# Fitting an antibody to an R3H domain-containing protein

The site on this bacterial R3H domain-containing protein poses a mixed chemical problem. Aromatic and aliphatic side chains lie among charged ones, beside a loop with exposed backbone. An antibody has to cover the oily parts without leaving buried polar groups short of partners. All structures and binding outcomes here come from computational prediction, and none is an experimental measurement.

Target: MEEKVTKTAEEILVKILTLLGLEFKIESVPKEDCGKEWIEFQITTPEPGFIIGYHGQTLRDLEFLVNLAVFRKIGQWARIVLNVGEYQERRENFLKTLALKTAEKAKFLKEPIALSPMPGKERRIVHLALQEDSAVKTESAGEGEKRKVVIYPNNSSLPTN

Starting antibody variable domains: VH: QVQLVQSGAEVKKPGASVKVSCKASGYTFTDDHINWMRQAPGQGLEWMGWIWPKERTATYADKFQGRVTFTLDTSISTAYMELSRLRSDDTAVYYCARLDLQRVYMAYWGQGTLVTVSS VL: DVVMTQSPLSLPVTLGQPASISCRSSQSYDFSFWSLLLHWYLQKPGQSPQLLIYLLSNRYSGVPDRFSGSGSGTDFTLKISRVEAEDVGVYYCMQFFESSFTFGQGTKLEIK

Structure prediction before any mutation:
Amino acid sequence: MEEKVTKTAEEILVKILTLLGLEFKIESVPKEDCGKEWIEFQITTPEPGFIIGYHGQTLRDLEFLVNLAVFRKIGQWARIVLNVGEYQERRENFLKTLALKTAEKAKFLKEPIALSPMPGKERRIVHLALQEDSAVKTESAGEGEKRKVVIYPNNSSLPTN
Amino acid sequence: QVQLVQSGAEVKKPGASVKVSCKASGYTFTDDHINWMRQAPGQGLEWMGWIWPKERTATYADKFQGRVTFTLDTSISTAYMELSRLRSDDTAVYYCARLDLQRVYMAYWGQGTLVTVSS
Amino acid sequence: DVVMTQSPLSLPVTLGQPASISCRSSQSYDFSFWSLLLHWYLQKPGQSPQLLIYLLSNRYSGVPDRFSGSGSGTDFTLKISRVEAEDVGVYYCMQFFESSFTFGQGTKLEIK
């Protein structure tokens, strides 16, 4: 199962990247975390921005297409993740830093600050980054593609103590 | 052209089993999954699972795991759903439907099979 | 597990007037690339369900252009620009997620 999935996904990904006219190298790594398994493809290319796209949207779309194409070919769904260079790691570190800096700004100004809309996976990173900060509270607000994290300083509206 | 024809209505007692057939025609039977759904009287649709004839592999929705079995007879392009240890709340119309693998939807459904479970 | 919540559950409409049905997915931890695998069905009285809209917004063959679908993230909408008598029935959204399908509860459309 896993080996068949990996080979099928690799063939599809190579075909798509070749048709896009890209120079690339790919490496597959099986992954497991908290009982969940997936196969991660690491893509190295001189033109990573072309694959990543605006806020990672192109990479997300490519990932979806590969997953769907594998499902169509083998009849069972498998979890396949694409990564370009260290994009995922850099994005996570950026979001953690953004959360921390914005929380300090909200505390200083004593008013809530909203971050730009982002995917649920990224909103979770922001929430977890501030989980241990007792001086702020975070909340997801909005709907669909407008859904975002709002950071509330705890010192803005407490009347007691 | 594409057609799914199901077996006729059944009346069963609690504790029994029922086996509903779904005969496919107008396409290559092994190409696409056969889905099974049910609909209790006055209620909504509920997905029970699927079987892929090409690999003879089945997936069952959690609610039905352990009570339902999907089988095939590819020589006559027919899928079967067997539900065991029937209860009165298993009274429903049972549907089969062909999965379109390219678009991940079901456009062709059987006519439905009423299974009534009563003492 | 995914839950699809439809609103309203009952929809009386005057002939010729527009109708709108909402469907919301419970997927709280995933960004909406799965939202493309959302479909709409109509089950007319005494019939099997029939596909109306597939992959969010595409009309299935033979479906009149007064039907349209839209949505993003976890929120989806089916619209009928001018309701006709033949539109009576129960409307279901259905989402595919990983290896399973989930239907909404259904919205019963009736003519006033």
């Amino acid at each position: 199962m896993e080996e068949k999935v990996t080979k099928t996904a690799e063939e599809i990904l190579v075909k798509i990247l070749t048709l896009l006219g890209l120079e690339f190298k790919i490496e597959s790594v099986p992954k497991e975390d908290c009982g969940k398994e997936w196969i991660e493809f690491q893509i190295t290319t001189p033109e990573p921005g072309f694959i990543i796209g605006y806020h990672g949207q192109t990479l997300r779309d490519l990932e979806f297409l590969v997953n769907l194409a594998v499902f169509r070919k083998i009849g069972q769904w498998a979890r396949i993740v694409l990564n370009v260079g260290e994009y995922q790691e850099r994005r996570e570190n950026f979001l953690k830093t953004l959360a921390l800096k914005t929380a300090e700004k909200a505390k200083f100004l004593k008013e809530p600050i909203a971050l730009s809309p982002m995917p649920g996976k990224e909103r979770r990173i922001v929430h977890l980054a501030l989980q241990e900060d007792s001086a702020v509270k975070t909340e997801s607000a909005g709907e669909g593609e407008k859904r975002k994290v709002v950071i509330y300083p705890n010192n803005s509206s407490l009347p007691t103590n | 052209q594409v057609q799914l024809v199901q077996s006729g209505a059944e009346v069963k007692k609690p504790g029994a089993s029922v086996k509903v057939s779904c005969k496919a025609s107008g396409y290559t039977f092994t190409d696409d999954h056969i889905n099974w759904m049910r609909q209790a009287p006055g209620q909504g649709l509920e997905w029970m699972g699927w079987i892929w004839p090409k690999e003879r592999t089945a997936t069952y929705a959690d609610k039905f795991q352990g009570r339902v079995t999907f089988t095939l007879d590819t020589s006559i392009s027919t899928a079967y759903m067997e539900l065991s240890r029937l209860r009165s709340d298993d009274t429903a119309v049972y549907y089969c439907a062909r999965l379109d693998l390219q678009r991940v939807y079901m456009a062709y459904w059987g006519q439905g099979t009423l299974v009534t479970v009563s003492s | 597990d995914v839950v699809m919540t439809q609103s309203p559950l009952s929809l009386p409409v005057t002939l010729g007037q527009p109708a709108s049905i909402s469907c919301r997915s419970s997927q709280s931890y995933d960004f909406s690339f799965w939202s493309l695998l959302l479909h709409w069905y109509l089950q007319k009285p005494g019939q099997s369900p029939q596909l109306l809209i597939y992959l969010l917004s595409n009309r299935y063959s033979g479906v009149p252009d007064r039907f349209s679908g839209s949505g993003s993230g976890t929120d989806f909408t089916l619209k009928i620009s001018r309701v006709e008598a033949e539109d009576v029935g129960v409307y279901y959204c259905m989402q595919f997620f990983e290896s399973s399908f989930t239907f909404g509860q259904g919205t019963k459309l009736e003519i006033k």

Numbering runs sequentially along each chain rather than by an antibody scheme. Antibody residues are labelled heavy or light, and unlabelled residues belong to the target. Each mutant is compared with the current lead, initially the starting design.

## The light-chain loops

Light F33W, in CDR-L1, is predicted to be beneficial. With phenylalanine the antibody has no reliable placement, whereas tryptophan lies against F64, N67 and W77 and hydrogen-bonds to E63. Its indole probably suits this spot by combining a broad face with an NH donor. This mutant becomes the current lead.

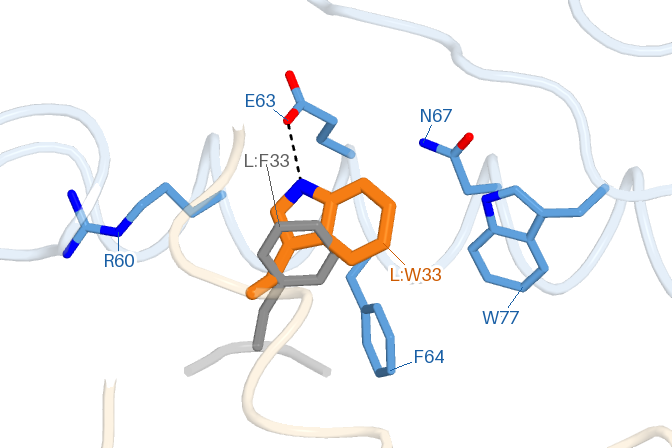
Light F33W, with the old side chain gray, the new one orange, and target residues including E63, F64 and W77 blue. These views use one predicted model apiece and draw its polar contacts as dashes; some don't hold up in repeat predictions, and the text doesn't count them.

Light F31Y ranks about the same and is not kept. Phenylalanine rests on V81 and tyrosine against E63, apparently an even trade.

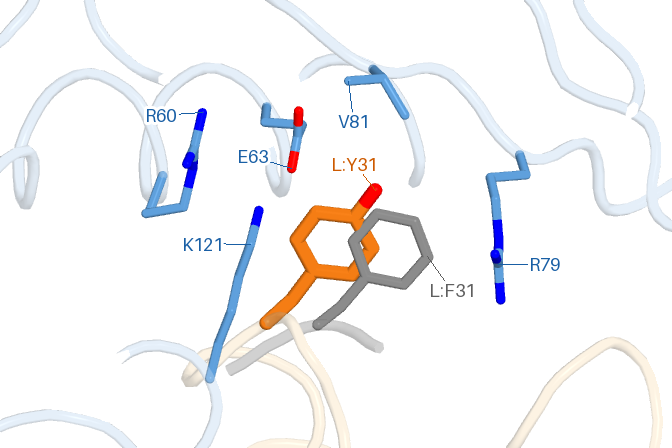
Light F31Y with target E63, R79 and V81.

Light S99F, in CDR-L3, ranks far worse. Serine hydrogen-bonds to the backbone of W77, and the mutant cannot be placed with confidence. A phenyl ring cannot make that bond and may also crowd the target loop.

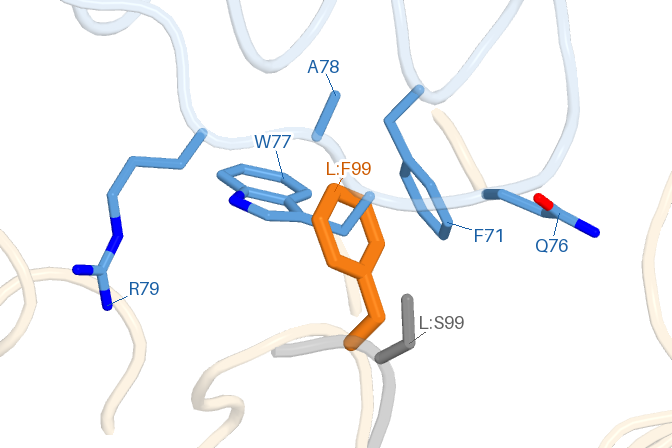
Light S99F laid onto the earlier design's pose, with target Q76, W77 and R79.

Back in CDR-L1, light S32E is predicted to be neutral. Serine only grazes R60, P119, G120 and K121, while glutamate forms a salt bridge with R60. The cost of pulling these charges away from water may cancel the gain, and serine stays.

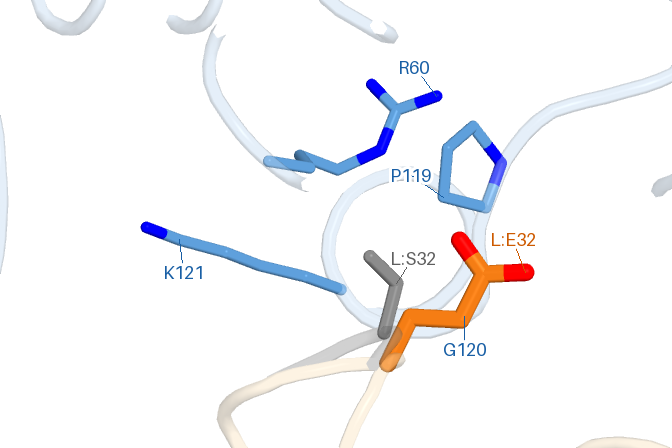
Light S32E with target R60, P119, G120 and K121.

Light Y29L leaves predicted affinity essentially unchanged. Tyrosine brushes K36, K121 and R124, and leucine finds no lasting partner, so those glancing contacts seem to matter little. The mutation is set aside.

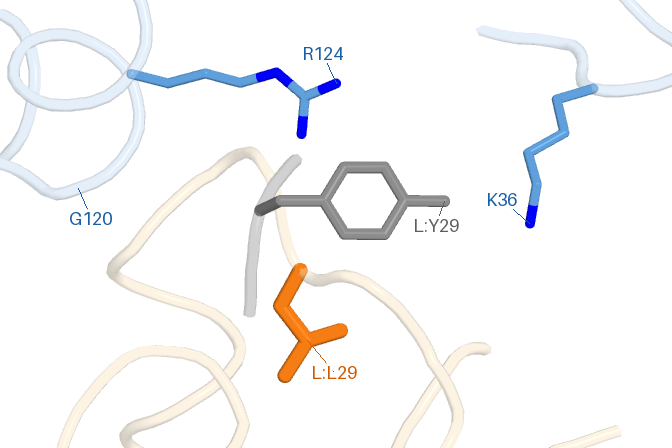
Light Y29L with target K36, G120 and R124.

## The heavy-chain loops and the flanks of CDR-L1

Heavy Q102L, in CDR-H3, ranks level with the current lead. Glutamine leans on R72, whereas leucine only skims L68 and R72, perhaps burying too little surface to profit from being hydrophobic. Glutamine remains.

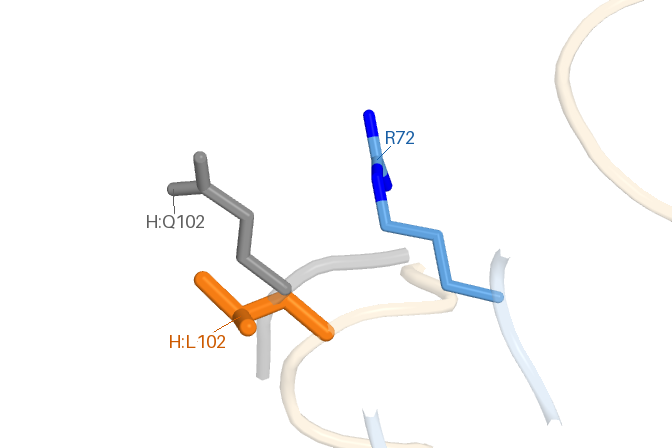
Heavy Q102L with target R72.

Light L36V is predicted to be neutral and is not carried forward. Valine settles against F64, where leucine has no consistent target contact in this model. The contacts do not explain why this brings no gain.

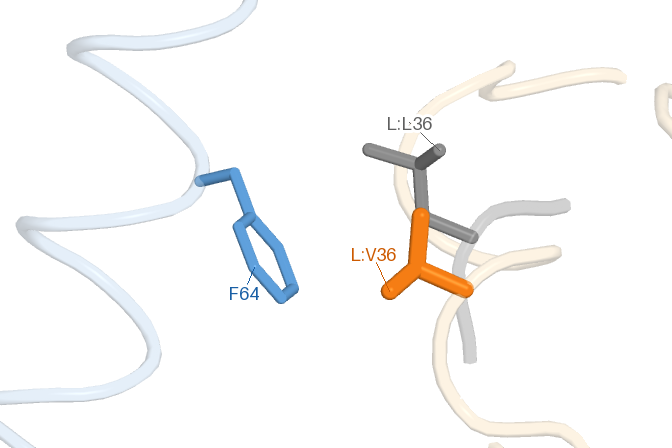
Light L36V with target F64.

With heavy W52N, in CDR-H2, predicted affinity is far lower. Tryptophan covers I74 and G75, where a target helix gives way to a loop, and without it no dependable binding mode emerges. Asparagine is probably too small and polar to replace that cover.

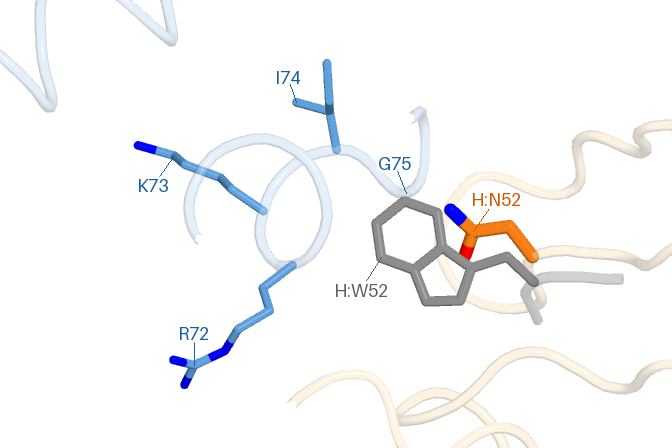
Heavy W52N with target K73, I74 and G75.

Light Y29D makes no appreciable difference to the ranking. Like leucine, aspartate gives up the faint contacts with K36, K121 and R124 and forms no steady ones, despite their opposite charge. Tyrosine stays, though the position looks tolerant.

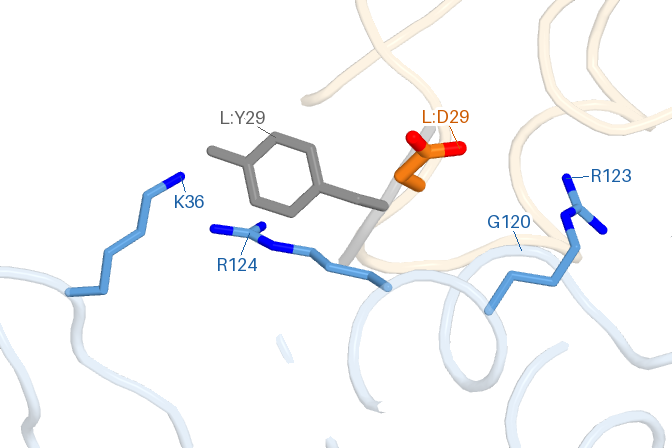
Light Y29D with target K36, R123 and R124.

Heavy H33I, in CDR-H1, is predicted to be strongly deleterious. Histidine sits against G75 and hydrogen-bonds to its backbone, while the isoleucine mutant has no convincing pose. Glycine leaves its backbone accessible, which likely favors a partner with a polar group.

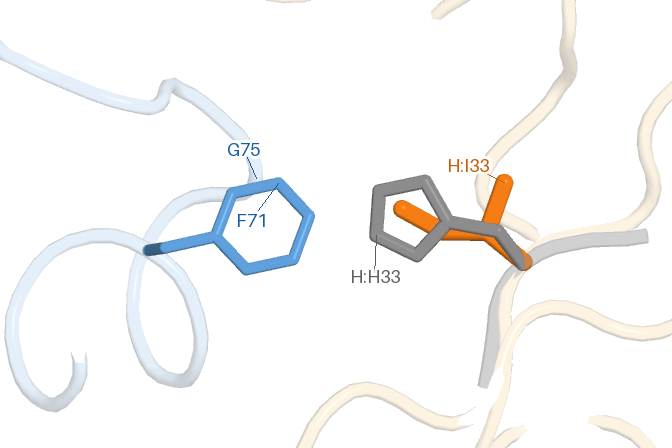
Heavy H33I with target F71 and G75.

Heavy L101E, in CDR-H3, ranks far worse. Leucine nestles against F71 and R72, but with glutamate the antibody's placement becomes uncertain. Although R72 could in principle pair with an acid, burying a charge beside F71 probably costs more. The current lead still carries only light F33W.

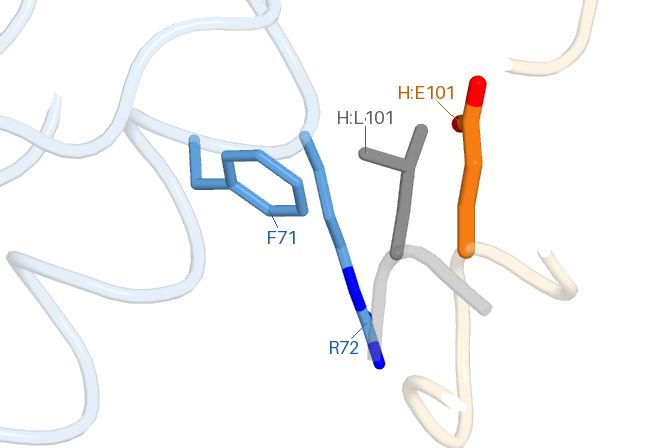
Heavy L101E with target F71 and R72.

## CDR-L1 and the target helix

Light F31R gives far higher predicted affinity. Arginine keeps the contact that phenylalanine makes with V81 and adds a salt bridge to E63. Its long stem and charged tip seem to satisfy both residues, where phenylalanine and tyrosine each engage just one. The mutation joins light F33W in the current lead.

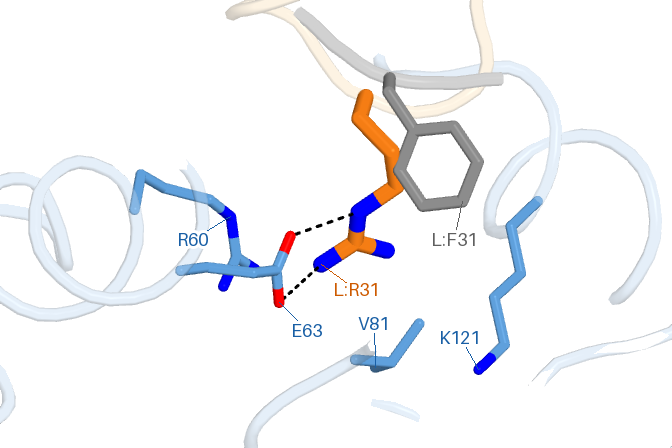
Light F31R, with the old binder laid onto the new pose, beside target E63 and V81.

Light W33L ranks far worse and is dropped. Leucine cannot reproduce tryptophan's hydrogen bond to E63, and while it still meets F64, it exchanges N67 and W77 for D61 and L65 as the pose shifts. Light W34 gains packing with F64, and light S99 with W77, but heavy L99 leaves F71. The salt bridges from light D30 to R79 and light R31 to E63 also vanish, suggesting that the indole helps hold the wider interface in register.

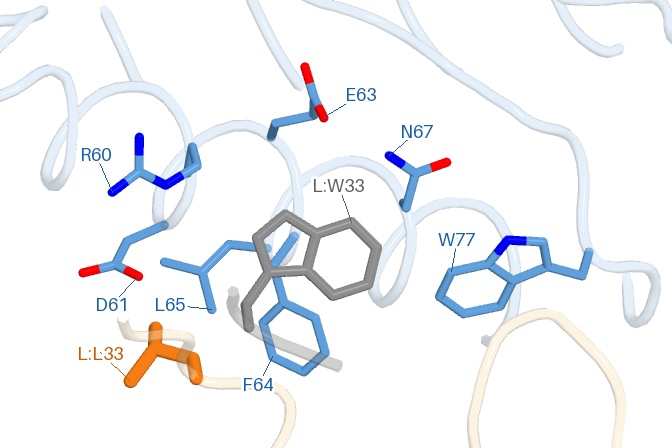
Light W33L with target D61, E63, F64, L65, N67 and W77.

## CDR-L3 and the target loop

Light F96M is predicted to be neutral. Both side chains lie against W77, so a flexible hydrophobic group can apparently stand in for the ring. Elsewhere, heavy Q102 trades packing on R72 for a backbone hydrogen bond to it, and heavy L99 loses F71. Light W33 gains packing with E63, and light S72 bonds to the backbone of G144. These adjustments bring no clear net gain, and phenylalanine stays.

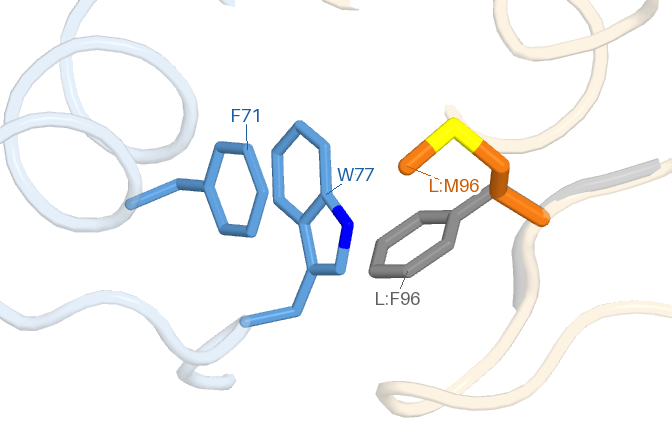
Light F96M, with the old binder laid onto the new pose, beside target F71 and W77.

Light S99N ranks better and is kept. Asparagine preserves serine's hydrogen bond to the W77 backbone while adding packing against Q76 and W77. Set beside the phenylalanine result, this suggests that modest extra size helps as long as the bond survives.

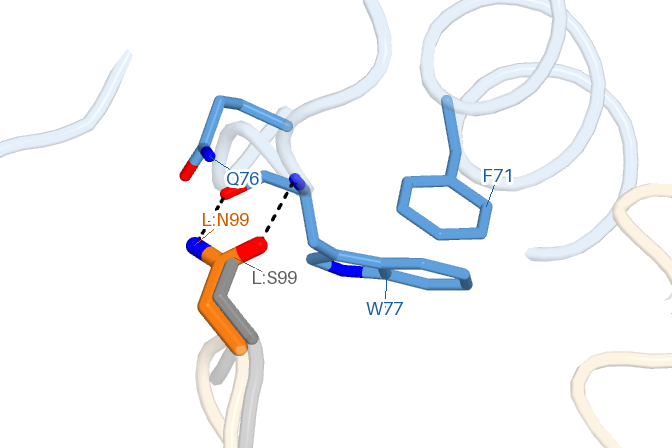
Light S99N with target F71, Q76 and W77.

## The whole interface

The best design of the series combines light F31R, light F33W and light S99N. It ranks far better than the start, although confidence in its predicted interface is only moderate.

Final antibody: VH: QVQLVQSGAEVKKPGASVKVSCKASGYTFTDDHINWMRQAPGQGLEWMGWIWPKERTATYADKFQGRVTFTLDTSISTAYMELSRLRSDDTAVYYCARLDLQRVYMAYWGQGTLVTVSS VL: DVVMTQSPLSLPVTLGQPASISCRSSQSYDRSWWSLLLHWYLQKPGQSPQLLIYLLSNRYSGVPDRFSGSGSGTDFTLKISRVEAEDVGVYYCMQFFENSFTFGQGTKLEIK

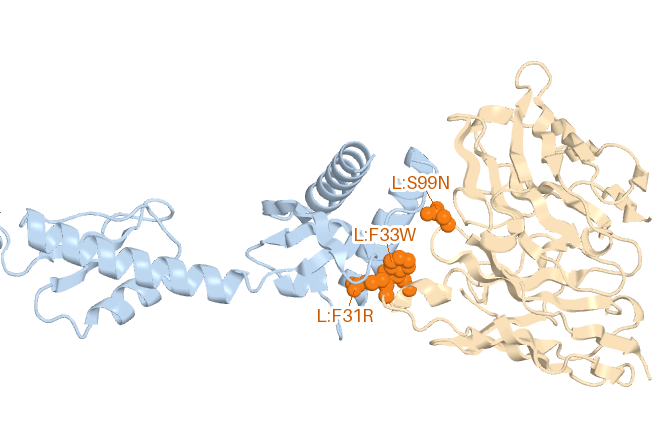
The final complex, with the target pale blue, the binder pale orange, and side chains that differ from the start as orange spheres.

Around E63 and F64, the predictions favor side chains that pack and make a polar bond at once. Tryptophan at light 33 spans F64, N67 and W77 while bonding to E63, and arginine at light 31 pairs with the same glutamate while resting on V81. Light D30 and light E98 add salt bridges to R79, and the latter also to K36, though no mutation at either position tests their worth.

From F71 to W77, the modelled preference is for hydrophobic cover alongside partners for the backbone. Tryptophan at heavy 52 and leucine at heavy 101 supply the cover, with phenylalanine or methionine at light 96. Histidine at heavy 33 and a compact polar residue at light 99, preferably asparagine, supply the hydrogen bonds.

The predictions argue against replacing those backbone partners with purely hydrophobic groups, shrinking the tryptophans at light 33 and heavy 52, or placing an acid at heavy 101. Light 29, light 32, light 36 and heavy 102 are indifferent to the substitutions tried, even when a new contact appears.